Client: Which surface does this minibinder cover on its target, a bacterial DUF2199 domain-containing protein?

The target sequence is MKCPHCNNELSELPLCYGSEAPYYFYTVPEEKRTELIRDFCVIDEQHFFIRGHIEIPIIDTDEKFIWSVWVSLSEENFLKSNELLHVEGRETEKPYFGWLSTELSIYPITTLSLKTMVHTQEVGAVPLIELEQTNHPLAVEQREGITMERVKEIAHLINHSL

The starting binder, 73 residues long, is MKVVLRIYKKNKSGKFKKLFRLRIPFSMLSDKNKVRTLWIDVESPVKFKLTENNEVEFIIVPDDILVIAEIER

Predicted complex (target, then binder):
Amino acid sequence: MKCPHCNNELSELPLCYGSEAPYYFYTVPEEKRTELIRDFCVIDEQHFFIRGHIEIPIIDTDEKFIWSVWVSLSEENFLKSNELLHVEGRETEKPYFGWLSTELSIYPITTLSLKTMVHTQEVGAVPLIELEQTNHPLAVEQREGITMERVKEIAHLINHSL
Amino acid sequence: MKVVLRIYKKNKSGKFKKLFRLRIPFSMLSDKNKVRTLWIDVESPVKFKLTENNEVEFIIVPDDILVIAEIER
Repeated sequence: MKCPHCNNELSELPLCYGSEAPYYFYTVPEEKRTELIRDFCVIDEQHFFIRGHIEIPIIDTDEKFIWSVWVSLSEENFLKSNELLHVEGRETEKPYFGWLSTELSIYPITTLSLKTMVHTQEVGAVPLIELEQTNHPLAVEQREGITMERVKEIAHLINHSL
Repeated sequence: MKVVLRIYKKNKSGKFKKLFRLRIPFSMLSDKNKVRTLWIDVESPVKFKLTENNEVEFIIVPDDILVIAEIER
């Protein structure tokens, strides 16, 4: 079974969840929306976004829980990331600063505008998104990991909000 | 100074519709004559360079894309 957002193999319990577009995409008229390719989006000619993964270790396993999210970038960093789309060795890029632009509604505190560092991965993989070390529950989960019981809880919450 | 790229895509009726605009500071293009790439689609690159005369030269533009370049202070 493959994750519909990242194409990674999934266990019987889905380990990858996410959004098809940045939050702002859904709030603007259709004529102001531009998706360049699957993982890049430009809105209103001035908001630049890249898709990436927040990986969260699952305690006592070798597996990771994955949020597929969007991060806003400066125009300069968007252009750098875009230009490197097919460039072998791009994973040596210095991380880009960005703001988390996906609302993960299971958290009691908004995830929008959390500060991140965007780590370019090898060709064919989306960036890894590292949250600033704050007390936000998502940031805590990323650095400390979550239990399989928490994974089941998240899956339950997502399925009931549909 | 900045290079401003205005990017349009031809729709099925043959009309060009605005996709977006990018402002690229000269500091990002300091290596003059280096070919730069903007991916409009996973297989559709726009390739261009800033010449030593500070003019934009297009190397590759996809058939359904129109790019207009300007120099802006």

Consultant: It covers target strands around T34, L36 and V42, a helical face from E75 to E83, and loop residues E45, L85 and H86. The binder contributes its second and third strands and nearby loops. All structures and outcomes here are computed, not measured.

Client: Binder F20, on strand two, rests against target T34, L36 and V42; T37, on strand three, makes a backbone hydrogen bond to target E83. Is F20Y with T37M expected to increase affinity?

Consultant: No, a decrease is expected. No reliable pose emerges, leaving the cause unclear.

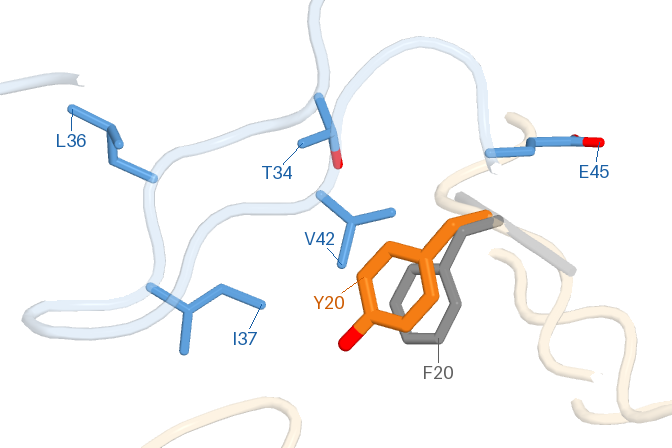
F20Y near target T34, L36 and V42, with the old side chain gray, the new orange and target residues blue. In every panel, a dashed line is a polar contact in that particular model; the discussion ignores those that don't recur across predictions.

Client: Binder R36, on strand three, forms a salt bridge with target E83. How would you classify R36E with F20Q?

Consultant: Predicted binding is greatly decreased, with no dependable pose. Glutamate may repel E83, and polar glutamine may suit the greasy strand patch poorly.

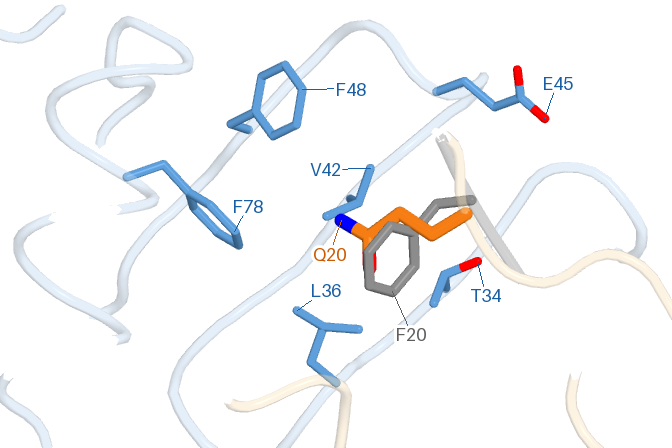
F20Q overlaid on the parent's pose, near target T34, L36 and V42.

Client: Binder R21, on strand two, pairs with target E45. Gain, loss or no change from R21H with R36E?

Consultant: A large predicted loss, with placement uncertain. Removing two arginines that formed salt bridges is a plausible cause.

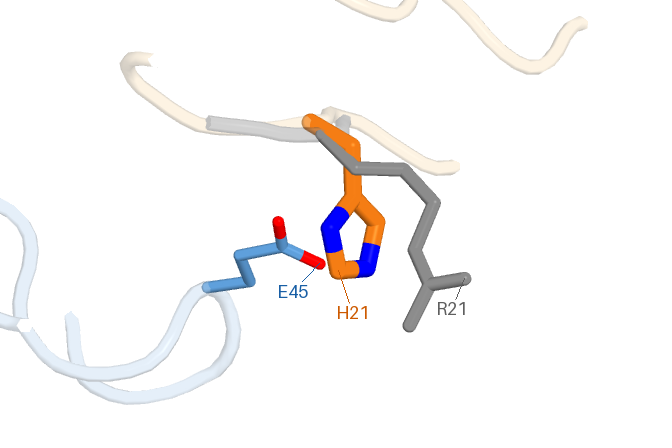
R21H overlaid on the parent's pose, beside target E45.

Client: In the binder's loops, M28 touches target E76 and L79, while W39 lies against target N82, L85 and H86. What would you anticipate from M28K with W39H?

Consultant: A decline in predicted binding. The pose is unresolved, but both substitutions reduce nonpolar surface that probably helps packing.

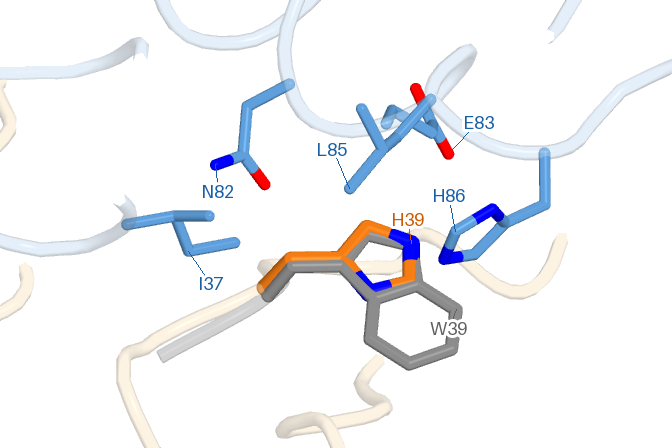
W39H near target N82, L85 and H86.

Client: Binder loop residue D41 grazes target L36 and I37. Would D41F with W39Q be a gain or a loss?

Consultant: A large predicted loss, without a trustworthy pose. Losing tryptophan's broad ring may matter, though D41F could contribute.

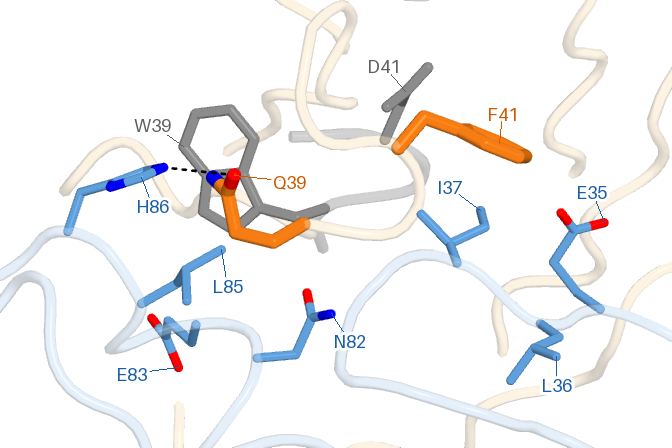
W39Q and D41F near target L36, I37, N82 and H86.

Client: Binder loop residue V42 makes a backbone hydrogen bond to target H86. Should V42P increase affinity alongside R21V, which removes a bridge to target E45?

Consultant: Yes, a large increase is expected, and both enter the parent sequence. V21 still touches E45, and binder R23 takes over the salt bridge, giving up its backbone bond to target E75. P42 keeps the H86 bond and reaches target R38. Valine favors strands and proline may stiffen the loop, but their contributions cannot be separated.

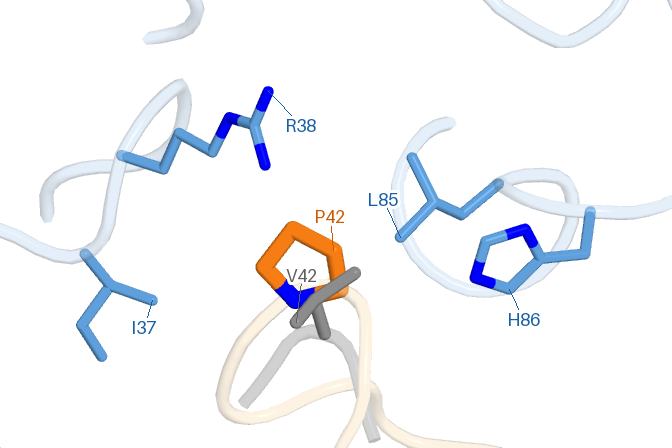
V42P near target I37, R38 and H86.

Client: Binder V21 now sits against target E45, while loop residue E43 has no steady partner. How would you classify V21K with E43D?

Consultant: Predicted binding is sharply decreased. K21 bridges to E45, but the pose shifts, and binder R23 loses its bridge and P42 its contact with target R38. D43 remains unengaged. A positive charge at 21 may compete with R23.

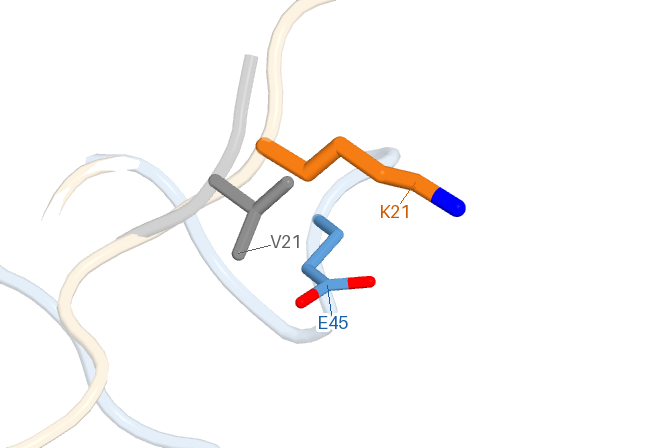
V21K beside target E45.

Client: On binder strand two, K18 skims target E45 and R23 pairs with it. Gain, loss or no change from K18E with R23F?

Consultant: A predicted loss. F23 leans on E45 and makes a backbone bond to target E75, but cannot form a salt bridge. E18 also brings negative charge near E45, probably adding repulsion.

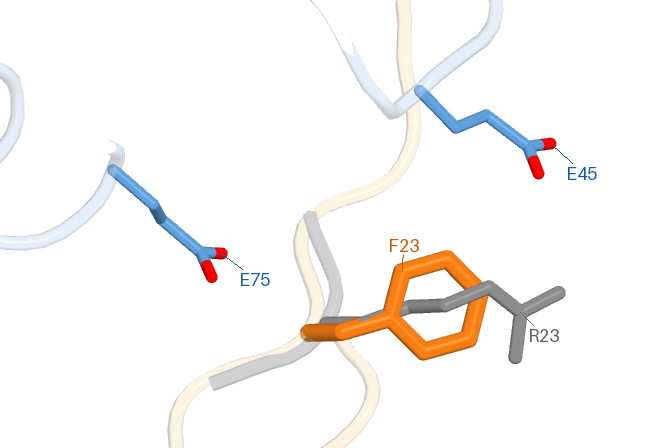
R23F near target E45 and E75.

Client: Binder loop residues V35 and D41 only brush target E83 and I37, respectively. What would you anticipate from V35A with D41N?

Consultant: A steep predicted decline. A35 still brushes E83, N41 has no steady contact, and binder R23 loses its bridge to target E45. The small local changes do not readily explain the size.

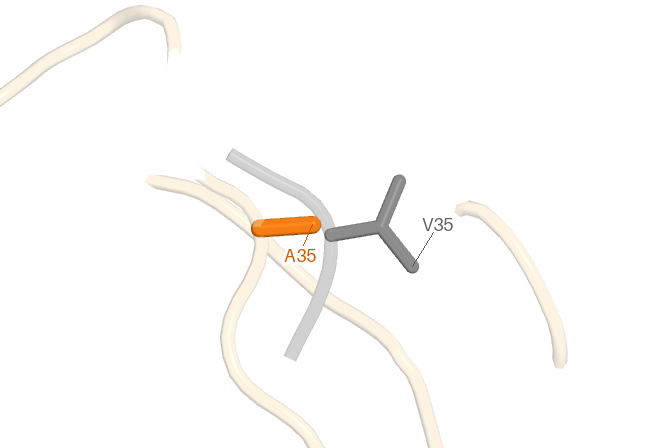
V35A, with no target residue close enough to draw.

Client: Binder I24, on strand two, nestles against target L79. Would I24H with D41N be a gain or a loss?

Consultant: A large predicted loss. H24 finds no steady partner, N41 grazes target I37, and binder T37 loses its bond to target E83. L79 probably prefers a hydrophobic neighbor, although this variant shares D41N with the previous one.

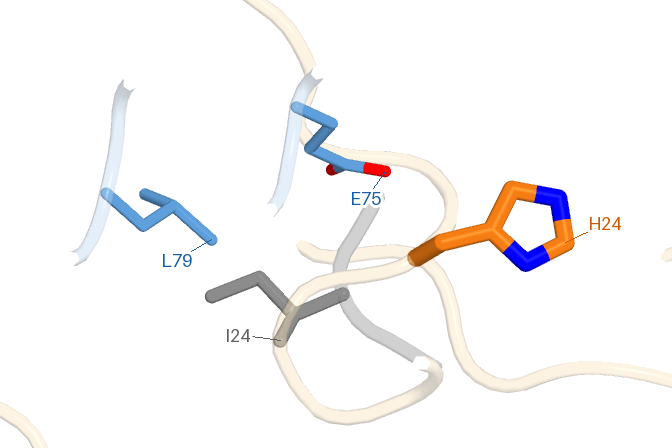
I24H near target E75 and L79.

Client: In the parent sequence, M28 covers target E75, E76 and L79, and W39 covers target N82, E83, L85 and H86. Is M28K with W39T expected to increase affinity?

Consultant: No, a large decrease is expected, and no convincing pose appears. Adding charge at 28 while shrinking 39 may undermine both packing sites.

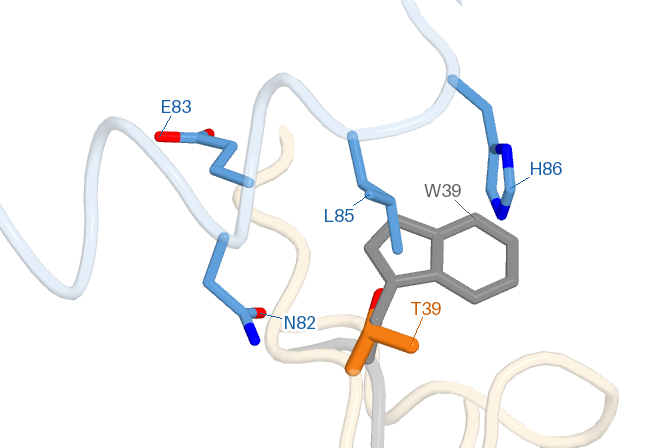
W39T near target N82, E83, L85 and H86.

Client: On binder strand two, L19 touches target E35, and F20 touches target I37 and V42. How would you classify L19M with F20M?

Consultant: Predicted binding is decreased. M19 meets target I37 and makes a backbone bond to target T34; M20 meets target T34 and V42. Binder R36 even regains its salt bridge, so the contacts leave this decline unexplained.

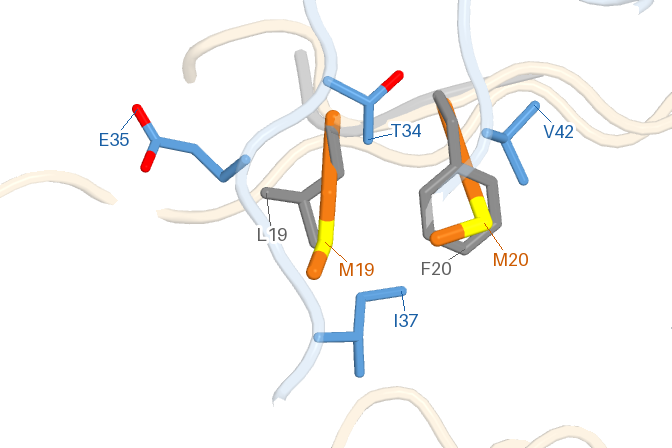
L19M and F20M near target T34, E35, I37 and V42.

Client: Binder loop residue I40 lightly touches target I37, which F20 also contacts. Gain, loss or no change from F20L with I40R?

Consultant: A large predicted loss, with no reliable placement. Arginine may be unwelcome beside nonpolar I37, but this variant isolates neither substitution.

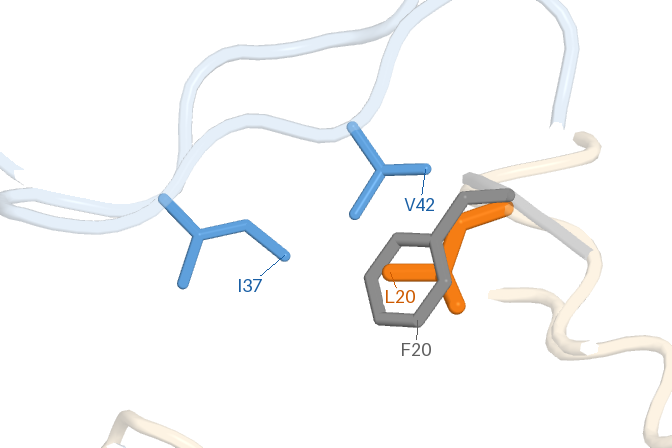
F20L overlaid on the parent's pose, near target I37 and V42.

Client: Binder R36 now hardly reaches target E83, while W39 spans target N82, E83, L85 and H86. What would you anticipate from R36K with W39N?

Consultant: A steep predicted decline. K36 stays peripheral. N39 hydrogen-bonds to N82 and touches L85, but loses the other packing, suggesting that polar bonds cannot replace the large ring.

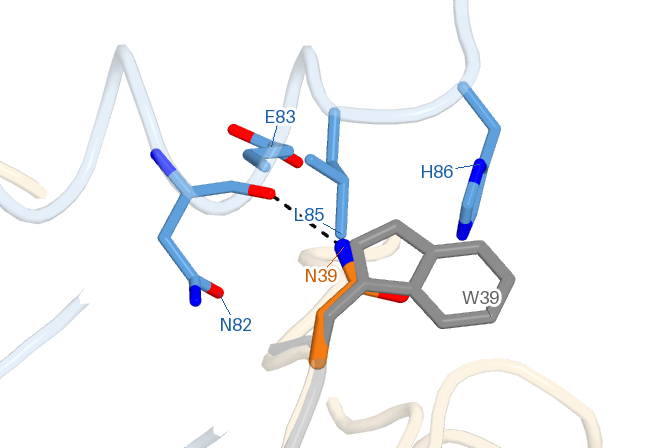
W39N near target N82, L85 and H86.

Client: Binder V35 skims target E83, and P42 contacts target R38 and H86. Would V35N with P42E be a gain or a loss?

Consultant: A predicted loss. N35 remains marginal, and E42 keeps the backbone bond to H86 but leaves R38 despite their opposite charges. Proline's shape may matter more than charge here.

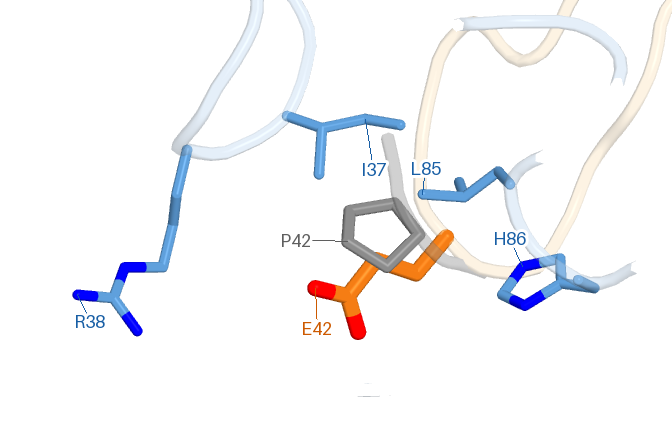
P42E near target R38 and H86.

Client: Binder F20 rests on target I37 and V42, and M28 on target E75, E76 and L79. Is F20L with M28L expected to increase affinity?

Consultant: Yes, an increase is expected, and both join the parent sequence. L20 fits against target T34, L36 and V42, while L28 retains E75 and E76. Binder P42 moves from target R38 to I37. Leucine may fit better while keeping both sites nonpolar. Neither substitution earns sole credit, but I40R now looks the likelier cause of the earlier loss with F20L.

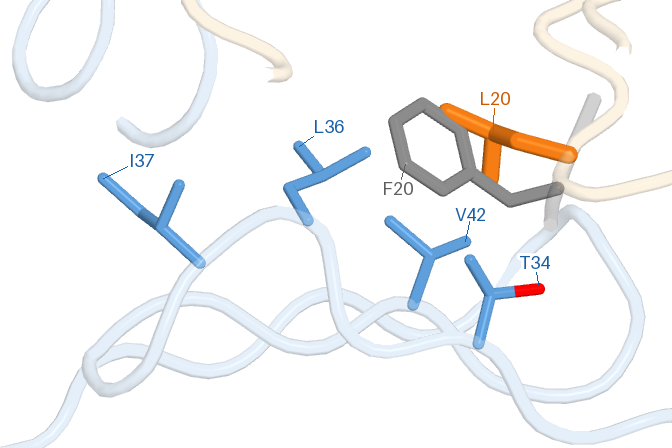
F20L near target T34, L36, I37 and V42.

Client: Binder R23 still bridges to target E45, and E43 still lacks a partner. How would you classify R23I with E43D?

Consultant: Predicted binding is decreased. I23 only grazes target E45 and E75, and D43 makes no steady contact. The missing salt bridge is the likely cost.

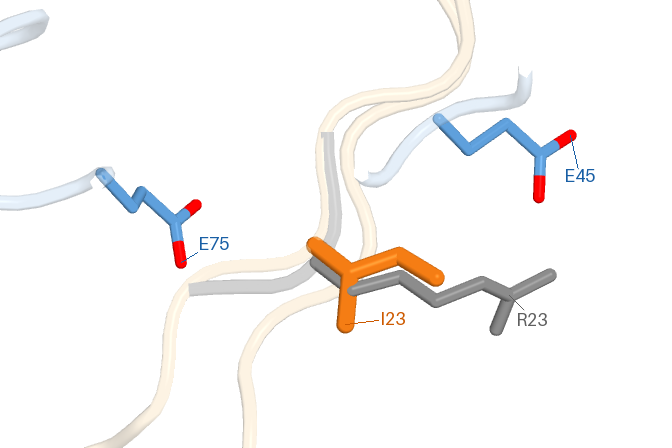
R23I near target E45 and E75.

Client: Which design comes out best overall?

Consultant: The one carrying F20L, R21V, M28L and V42P, which has a confidently modelled interface and is predicted to bind far better than the start.

Its sequence is MKVVLRIYKKNKSGKFKKLLVLRIPFSLLSDKNKVRTLWIDPESPVKFKLTENNEVEFIIVPDDILVIAEIER

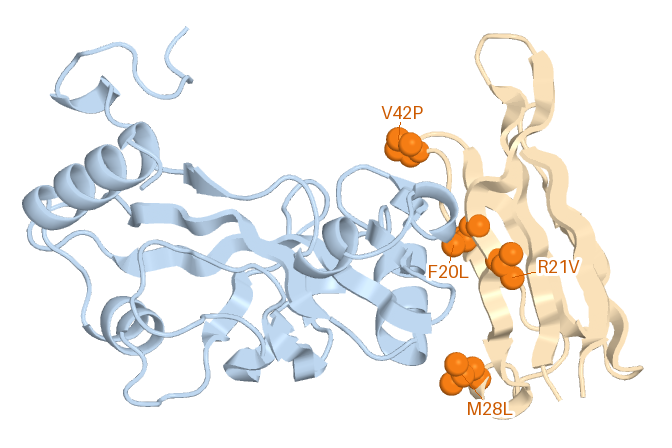
The final complex, with the target pale blue, the binder pale orange and side chains changed from the start as orange spheres.

Client: What does this target want from a binder?

Consultant: The predictions favor a mostly hydrophobic second strand: binder L19 and L20 on the target's strands, V21 beside target E45, and I24 against target L79, with R23 supplying the salt bridge to E45. Elsewhere they favor nonpolar L28 against the helical face, a backbone bond from T37 to target E83, a broad aromatic W39 across target N82, L85 and H86, and proline at binder position 42.

They disfavor small or polar replacements for binder W39, polar residues at 20, 24 or 28, acids facing target E45 or E83, and positive charge at binder 21 or 40. Even lightly engaged binder V35 and D41 deserve caution. Because every variant pairs two substitutions, each single-position preference remains an inference.